# Side-chain chemistry of a minibinder against Death on curing protein

A surface that mixes charged and hydrophobic groups poses a double problem: a binder must cover the nonpolar area without stripping water from charges it cannot pair. The site examined here, on the bacterial Death on curing protein, was such a surface, with glutamates, histidines and arginines close to leucines and a phenylalanine.

Target sequence: MSIWRWVDQHSLILLNDESLAEHGGASGLCDEGLLQSALARPRHLVAYGEPDLAELAAAYGIGIAKNHPFVDGNRRAAFLAVGLFLALNGWRLNVAQAEATLVMFDVAASTIDEEGFAAWIREHLKQR

Starting minibinder, 64 residues: SDEDAREIVENIVEELREIRKKRRELIEELIEQGFDEEVVKLLLGLLSEFSWVFLILELLSKAF

In silico complex, binder last:
């Protein structure tokens, strides 16, 4: 039985558009299938294991950063997906803006793996 | 439900657009009064690429 509330595609696209409107970049998707695949990763973890909140959030972030489904803003979209997932499930990140910026560069550059990113999220979780 | 969460996000997006509009109007007014554009943008926190993302996350946290 799943107790998780999942990130929907439409919401993430809307949030990425707002991020791009402020900081620049072209809106839209390079490939809708790549976005759908990235958003399916956490559900697959539940189907084949017992992931915790941080592991599910990390799967969203890594999936979007790796699949690069948007024309622009994929690093920020990855972080937005993490944040939206946490909020839907009653949590938030408690982290300085500069530190989050740095970890998302590492995610995009593949210098932190999914397990490491999950550990980072777990260290910065705060329940609401 | 998915429809409830989507509706909340849509409302947040409308709020973000209003905030951006009001910030733009304030910046334009201050520049017209003779303030330095770069100083105004710095004080409003508009020079960081993740600043807007954090505002979005703040609103999401409050809404859910």
């Amino acid at each position: 039985m799943s107790i998780w509330r999942w990130v929907d595609q439409h919401s993430l696209i809307l949030l990425n558009d707002e991020s791009l409107a402020e900081h620049g970049g072209a809106s839209g998707l390079c490939d809708e299938g790549l976005l759908q695949s990235a958003l399916a990763r956490p559900r697959h973890l539940v189907a084949y294991g017992e992931p915790d909140l941080a592991e599910l959030a990390a799967a969203y972030g890594i999936g979007i950063a790796k699949n690069h489904p948007f024309v622009d803003g994929n690093r920020r979209a990855a972080f937005l997906a993490v944040g939206l997932f946490l909020a839907l499930n009653g949590w938030r990140l408690n982290v300085a803006q500069a530190e989050a910026t740095l970890v998302m560069f590492d995610v995009a550059a593949s210098t932190i793996d999914e397990e490491g990113f999950a550990a980072w999220i777990r260290e910065h979780l705060k329940q609401r | 439900s998915d429809e409830d969460a989507r509706e909340i996000v849509e409302n947040i997006v409308e709020e973000l657009r209003e905030i951006r509009k009001k910030r733009r109007e304030l910046i334009e007014e201050l520049i017209e009064q003779g303030f330095d554009e770069e100083v105004v943008k710095l004080l409003l926190g508009l020079l960081s690429e993740f600043s807007w993302v954090f505002l979005i996350l703040e609103l999401l946290s409050k809404a859910f």

All structures and binding outcomes described here were computed, not measured. Each mutant was built on and compared with the baseline, the best design up to that point, and all mutations were in the binder.

## 1. E10V + V13A + F54G

Put simply, E10V + V13A + F54G was predicted to make the binder stick far less tightly. In helix 1, E10 had hydrogen-bonded to target H10 and V13 had rested on target L14 and E18. In helix 3, F54 had contacted target F79, V95, Q97 and A100. The mutant could not be placed reliably. Replacing an aromatic ring with glycine probably cost both packing and helix stability, although that mutation was not tested alone.

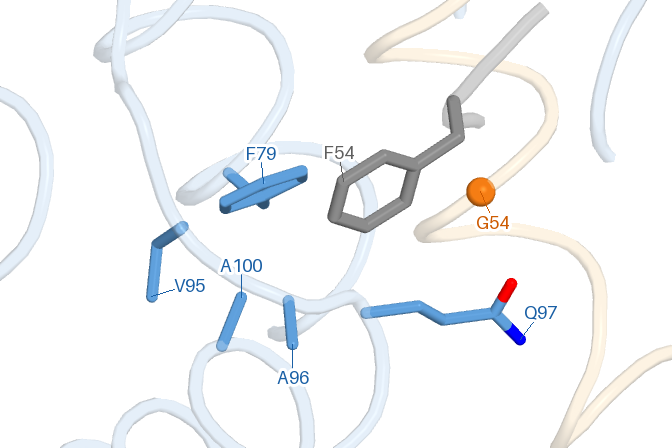
F54G beside target F79, V95, Q97 and A100, with the old side chain gray, the new one orange and target residues blue. These views use one predicted model apiece and draw its polar contacts as dashes; the text counts only contacts that most of the models share.

## 2. R17G + R20M + E49A

After R17G + R20M + E49A, predicted affinity was much lower. R17 and R20 in helix 1 had formed salt bridges with target E18, while E49 in helix 3 had paired with target R75. No trustworthy binding mode emerged, plausibly because all of these complementary charges were removed together.

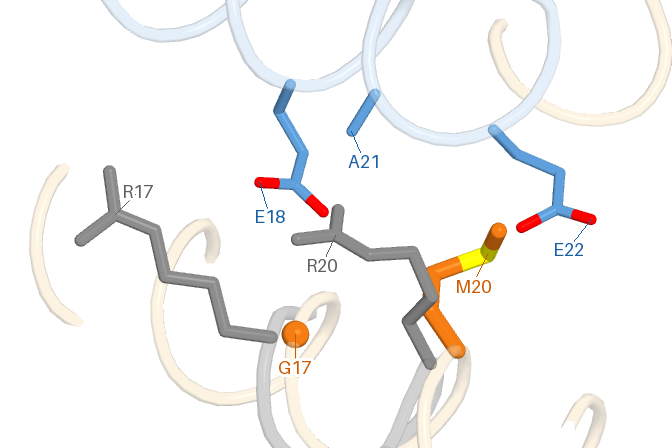
R20M and R17G near target E18, A21 and E22.

## 3. R17N + L60A

With R17N + L60A in place, modelled binding fell. The shorter, neutral N17 only grazed target E18, giving up the salt bridge, and A60 in helix 3 lost the leucine's packing against target L84. Binder contacts with target H10, L14 and H23 also disappeared. Either the ionic or the hydrophobic loss could have been responsible.

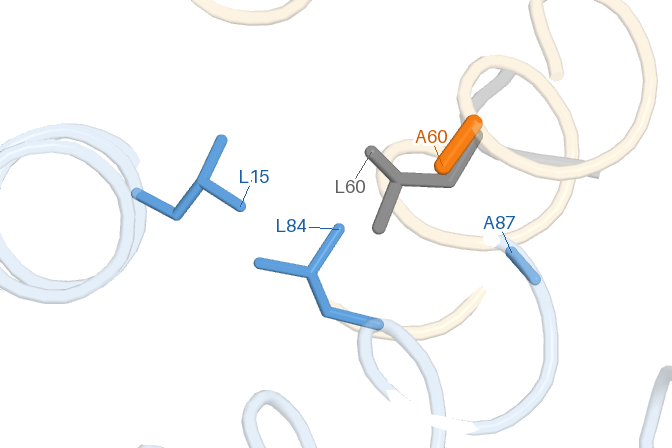
L60A with target L15, L84 and A87.

## 4. R20K + V53A

R20K + V53A was predicted to loosen the binder's hold. K20 preserved the salt bridge to target E18 and bonded to its backbone, but no longer lay against A21. In helix 3, A53 still met target F79 and L80 but lost R76. Since the charge pair survived, poorer packing was a reasonable explanation.

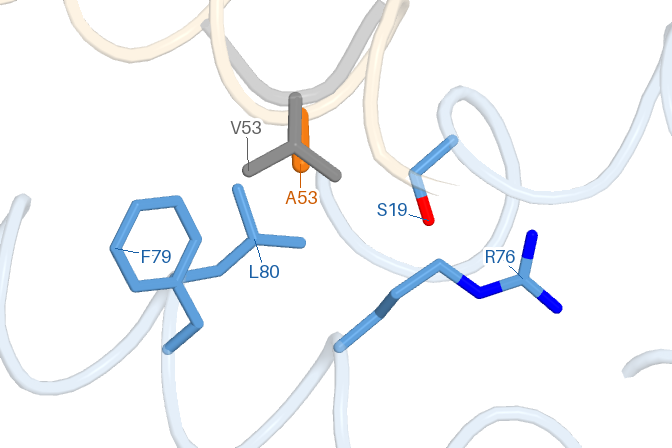
V53A with target R76, F79 and L80.

## 5. E10R + L46A

After E10R + L46A, computed affinity was lower. R10 lost the hydrogen bond to target H10 and merely brushed L14, while loop residue 46 lost a marginal contact with target E22. New binder contacts with target H23 and R76 evidently did not compensate. The leucine may also have supported the binder's own fold.

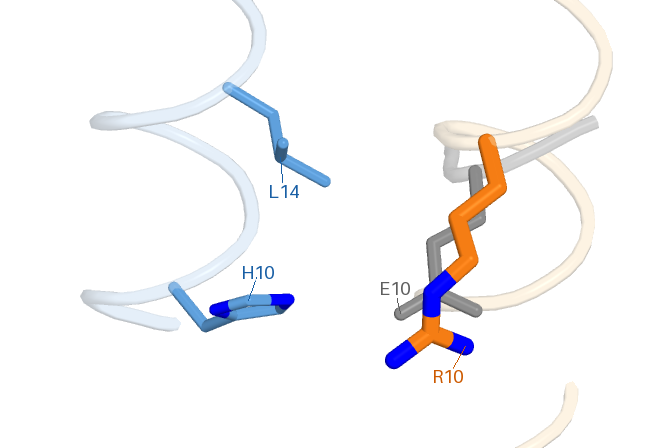
E10R beside target H10 and L14.

## 6. E10S + E49A

With E10S + E49A in place, predicted binding declined. S10 had no stable partner to replace target H10. A49 packed against target H23 and R76, but gave up the R75 salt bridge and a backbone hydrogen bond to H23. The polar losses at the two positions could not be weighed separately.

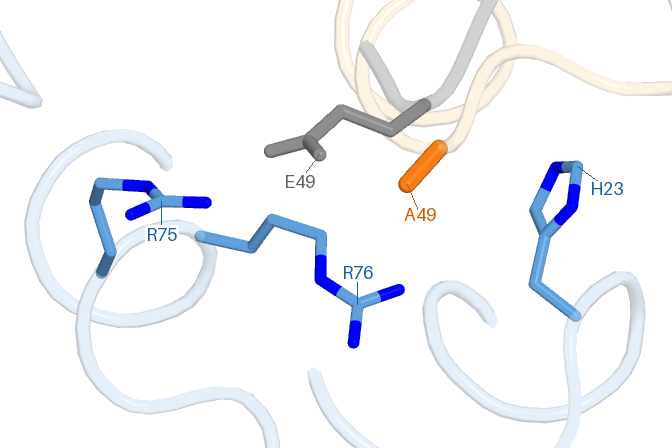
E49A with target H23, R75 and R76.

## 7. A5F + E10R + K62F

In short, A5F + E10R + K62F made the modelled association far weaker. A5 in helix 1 had only skimmed target R5 and L88, E10 had bonded to target H10, and K62 in helix 3 had lacked a consistent partner. Crowding by the new ring at position 5 was conceivable, but without a reliable complex the cause remained unresolved.

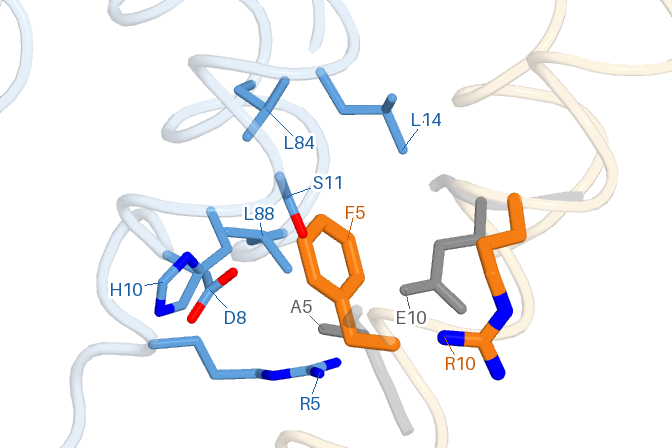
A5F and E10R among target R5, H10, L14 and L88.

## 8. E49P + F50W

After E49P + F50W, predicted affinity was higher, and this mutant replaced the starting design as the baseline. W50 kept the phenylalanine's contacts with target R76, F79, T101 and M104 and added R75 and Q97. P49 lay against target H23 and R76, without the former salt bridge. The larger indole may have filled the site better, while proline is well suited to the beginning of a helix. Neither contribution was isolated.

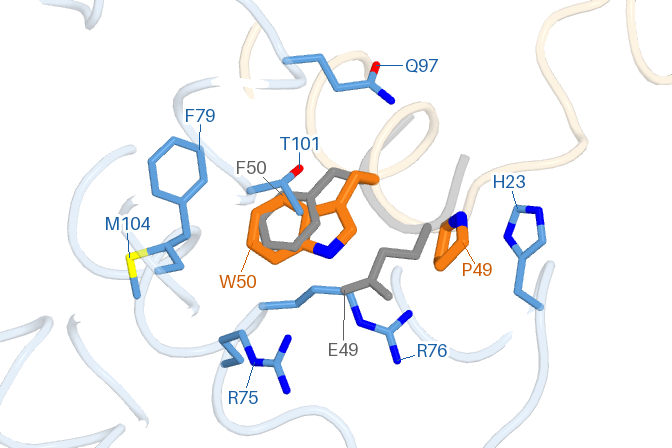
F50W and E49P with target H23, R75, R76, F79, Q97, T101 and M104.

## 9. E10Q + L47A

With E10Q + L47A in place, computed binding stayed roughly level, and the baseline was retained. Q10 lost the hydrogen bond to target H10, and loop residue 47 remained in glancing contact with target H23. The bond thus appeared dispensable here, which cautioned against blaming earlier declines on its loss alone.

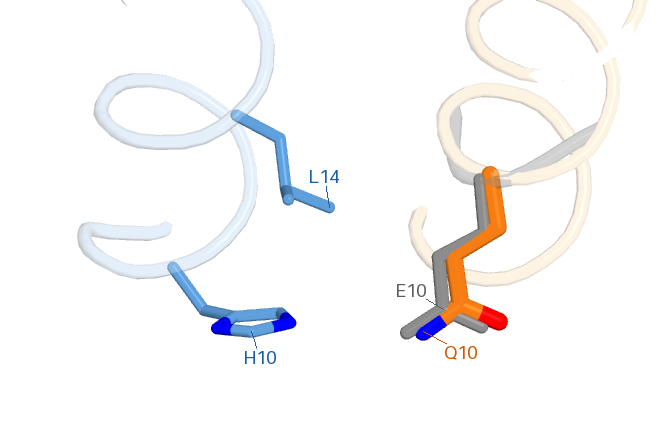
E10Q beside target H10 and L14.

## 10. I12V + L47S + S48N

I12V + L47S + S48N was predicted to make the binder stick more tightly, and all three mutations were carried forward. Position 12 in helix 1 had no persistent target contact before or after. In the loop, S47 only brushed target H23, as leucine had, and N48 exchanged a hydrogen bond to target Q97 for faint contacts with H23 and Q97. These contacts did not explain the gain.

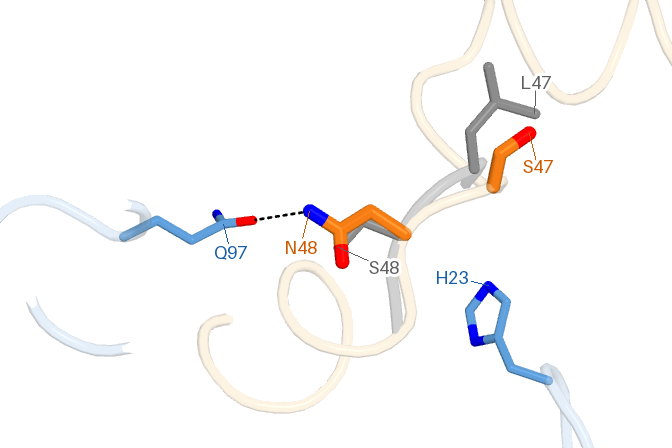
S48N and L47S near target H23 and Q97.

## 11. E58F + S61N

After E58F + S61N, modelled affinity was higher, and both helix 3 mutations joined the baseline. N61 kept the contact with target R92 and the backbone hydrogen bond to R128, and added packing against R128. Position 58 did not engage the target steadily in either form, though an indirect effect was possible. Elsewhere, binder S47 gained a backbone hydrogen bond to target H23, and binder W52 traded contacts with target E18 and S19 for one with H23.

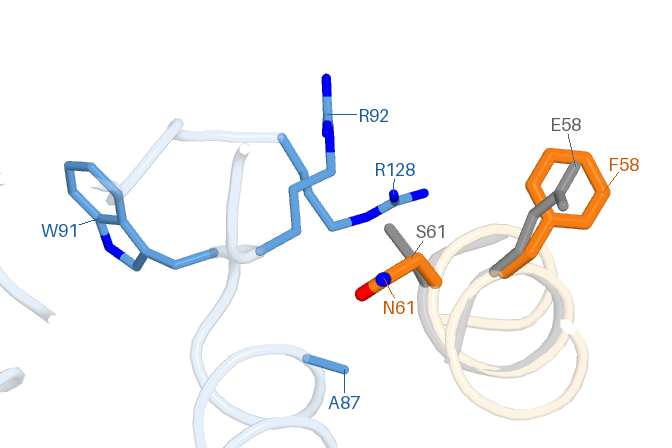
S61N and E58F with target A87, W91, R92 and R128.

## 12. R24K + L42K

With R24K + L42K in place, predicted binding was about the same, so the baseline stood. K24 in helix 1 lost the arginine's salt bridge to target E22, and position 42 in helix 2 remained without a steady target partner. That salt bridge probably contributed little, as is common for ion pairs exposed to water.

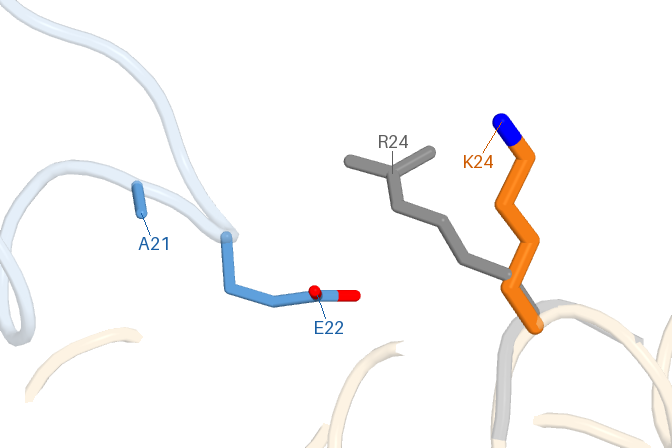
R24K near target A21 and E22.

## 13. P49E + S51T

Put simply, P49E + S51T weakened the binder's computed grip. E49 touched target H23 and R76 as proline had, without recovering its original salt bridge to R75. T51 gained a hydrogen bond to target Q97, while binder W52 left target H23 and bonded to the backbone of E18. The decline despite new hydrogen bonds suggested a conformational benefit of proline, although threonine could have carried its own cost.

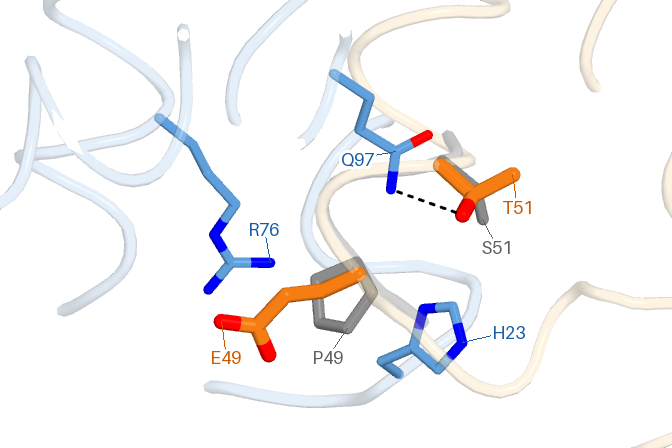
P49E and S51T with target H23, R76 and Q97.

## 14. W50Y + N61A + F64L

After W50Y + N61A + F64L, expected affinity was lower. Each smaller side chain covered less of the target: Y50 lost target R75 and Q97, A61 kept only the backbone hydrogen bond to target R128, and the terminal L64 lost target L84. Hydrogen bonds from binder S47 and N48 also vanished. Reduced packing was a plausible cause, but could not be assigned to one position.

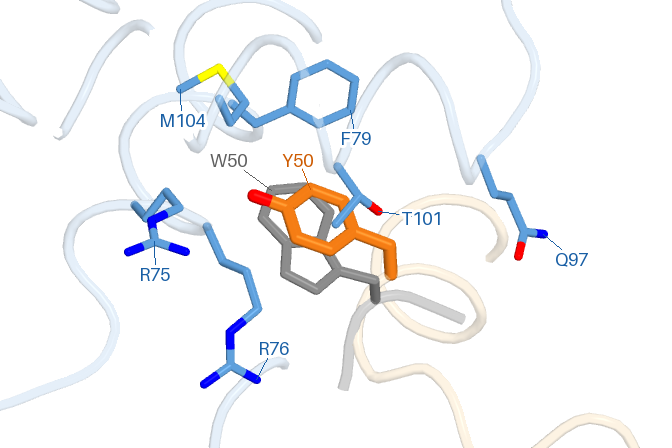
W50Y with target R75, R76, F79, Q97, T101 and M104.

## 15. E10K + L60E

With E10K + L60E in place, predicted binding fell sharply. E10 had bonded to target H10, and L60 had nestled against target L15 and L84. No dependable pose was obtained. Burying a carboxylate between leucines would carry a heavy desolvation cost, and the charge reversal at position 10 may have added to the loss.

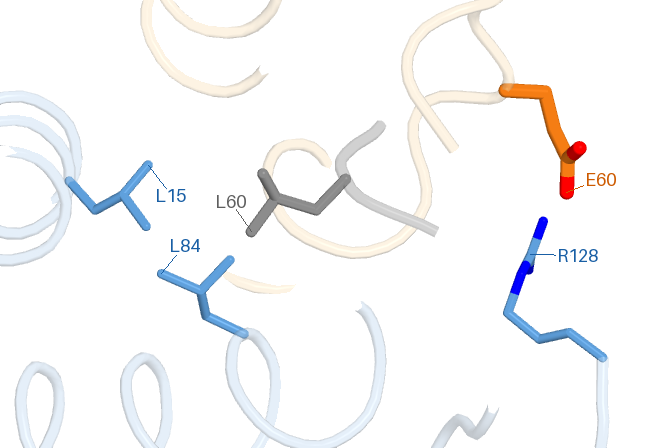
L60E, laid onto the earlier design's pose, with target L15, L84 and R128.

## 16. V9I + R20I + N48P

V9I + R20I + N48P was predicted to make the binder stick much less tightly. I9 in helix 1 added target L84 to its contacts with S11 and L15. However, I20 could not form the salt bridge to target E18, and P48 lacked the hydrogen bonds to target H23 and Q97 that N48 made in this baseline. Binder L60 also lost target L15. These losses may have outweighed any benefit of the added packing.

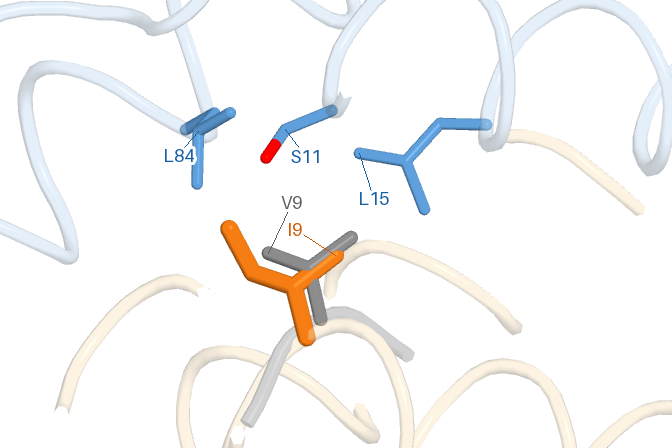
V9I with target S11, L15 and L84.

## The resulting design and the preferences of the site

The best design was mutant 11, which carried I12V + L47S + S48N + E49P + F50W + E58F + S61N. Its interface was modelled with confidence, and its predicted binding was far better than that of the starting design.

Final sequence: SDEDAREIVENVVEELREIRKKRRELIEELIEQGFDEEVVKLLLGLSNPWSWVFLILFLLNKAF

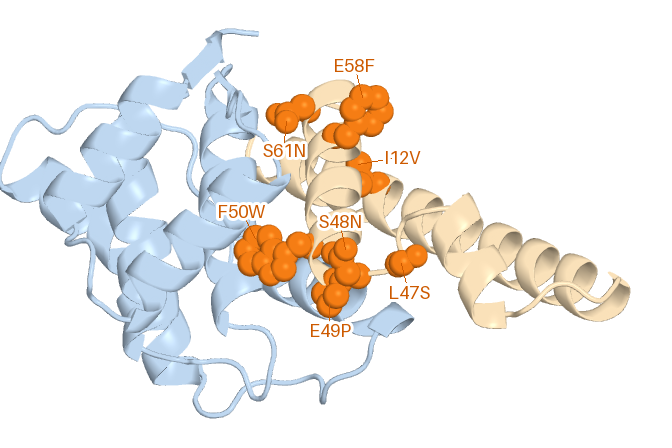
The whole final complex, with the target pale blue, the binder pale orange and side chains that differ from the start as orange spheres.

The predictions favored a well-filled hydrophobic face on binder helix 3. Large aromatics at 50 and 54, with tryptophan preferred at 50, met target F79 and the stretch from A96 to M104. Aliphatic V53, I56 and L57 covered target L80, while L60 and F64 extended the face to target L15, L84 and L88.

Around this face, the models favored polar complementarity and a well-shaped entry into helix 3. Binder arginines at 17 and 20 paired with target E18, S47 and N48 lay by target H23 ahead of a proline at 49, and N61 sat against target R92 and R128. Binder positions 10 and 24 appeared to tolerate glutamine and lysine, respectively.

Because mutations always came in groups, these assignments remained inferences. Taken together, the predictions argued against shrinking the hydrophobic side chains at the interface, placing a charge against the target's leucines, or removing the positive charges opposite target E18.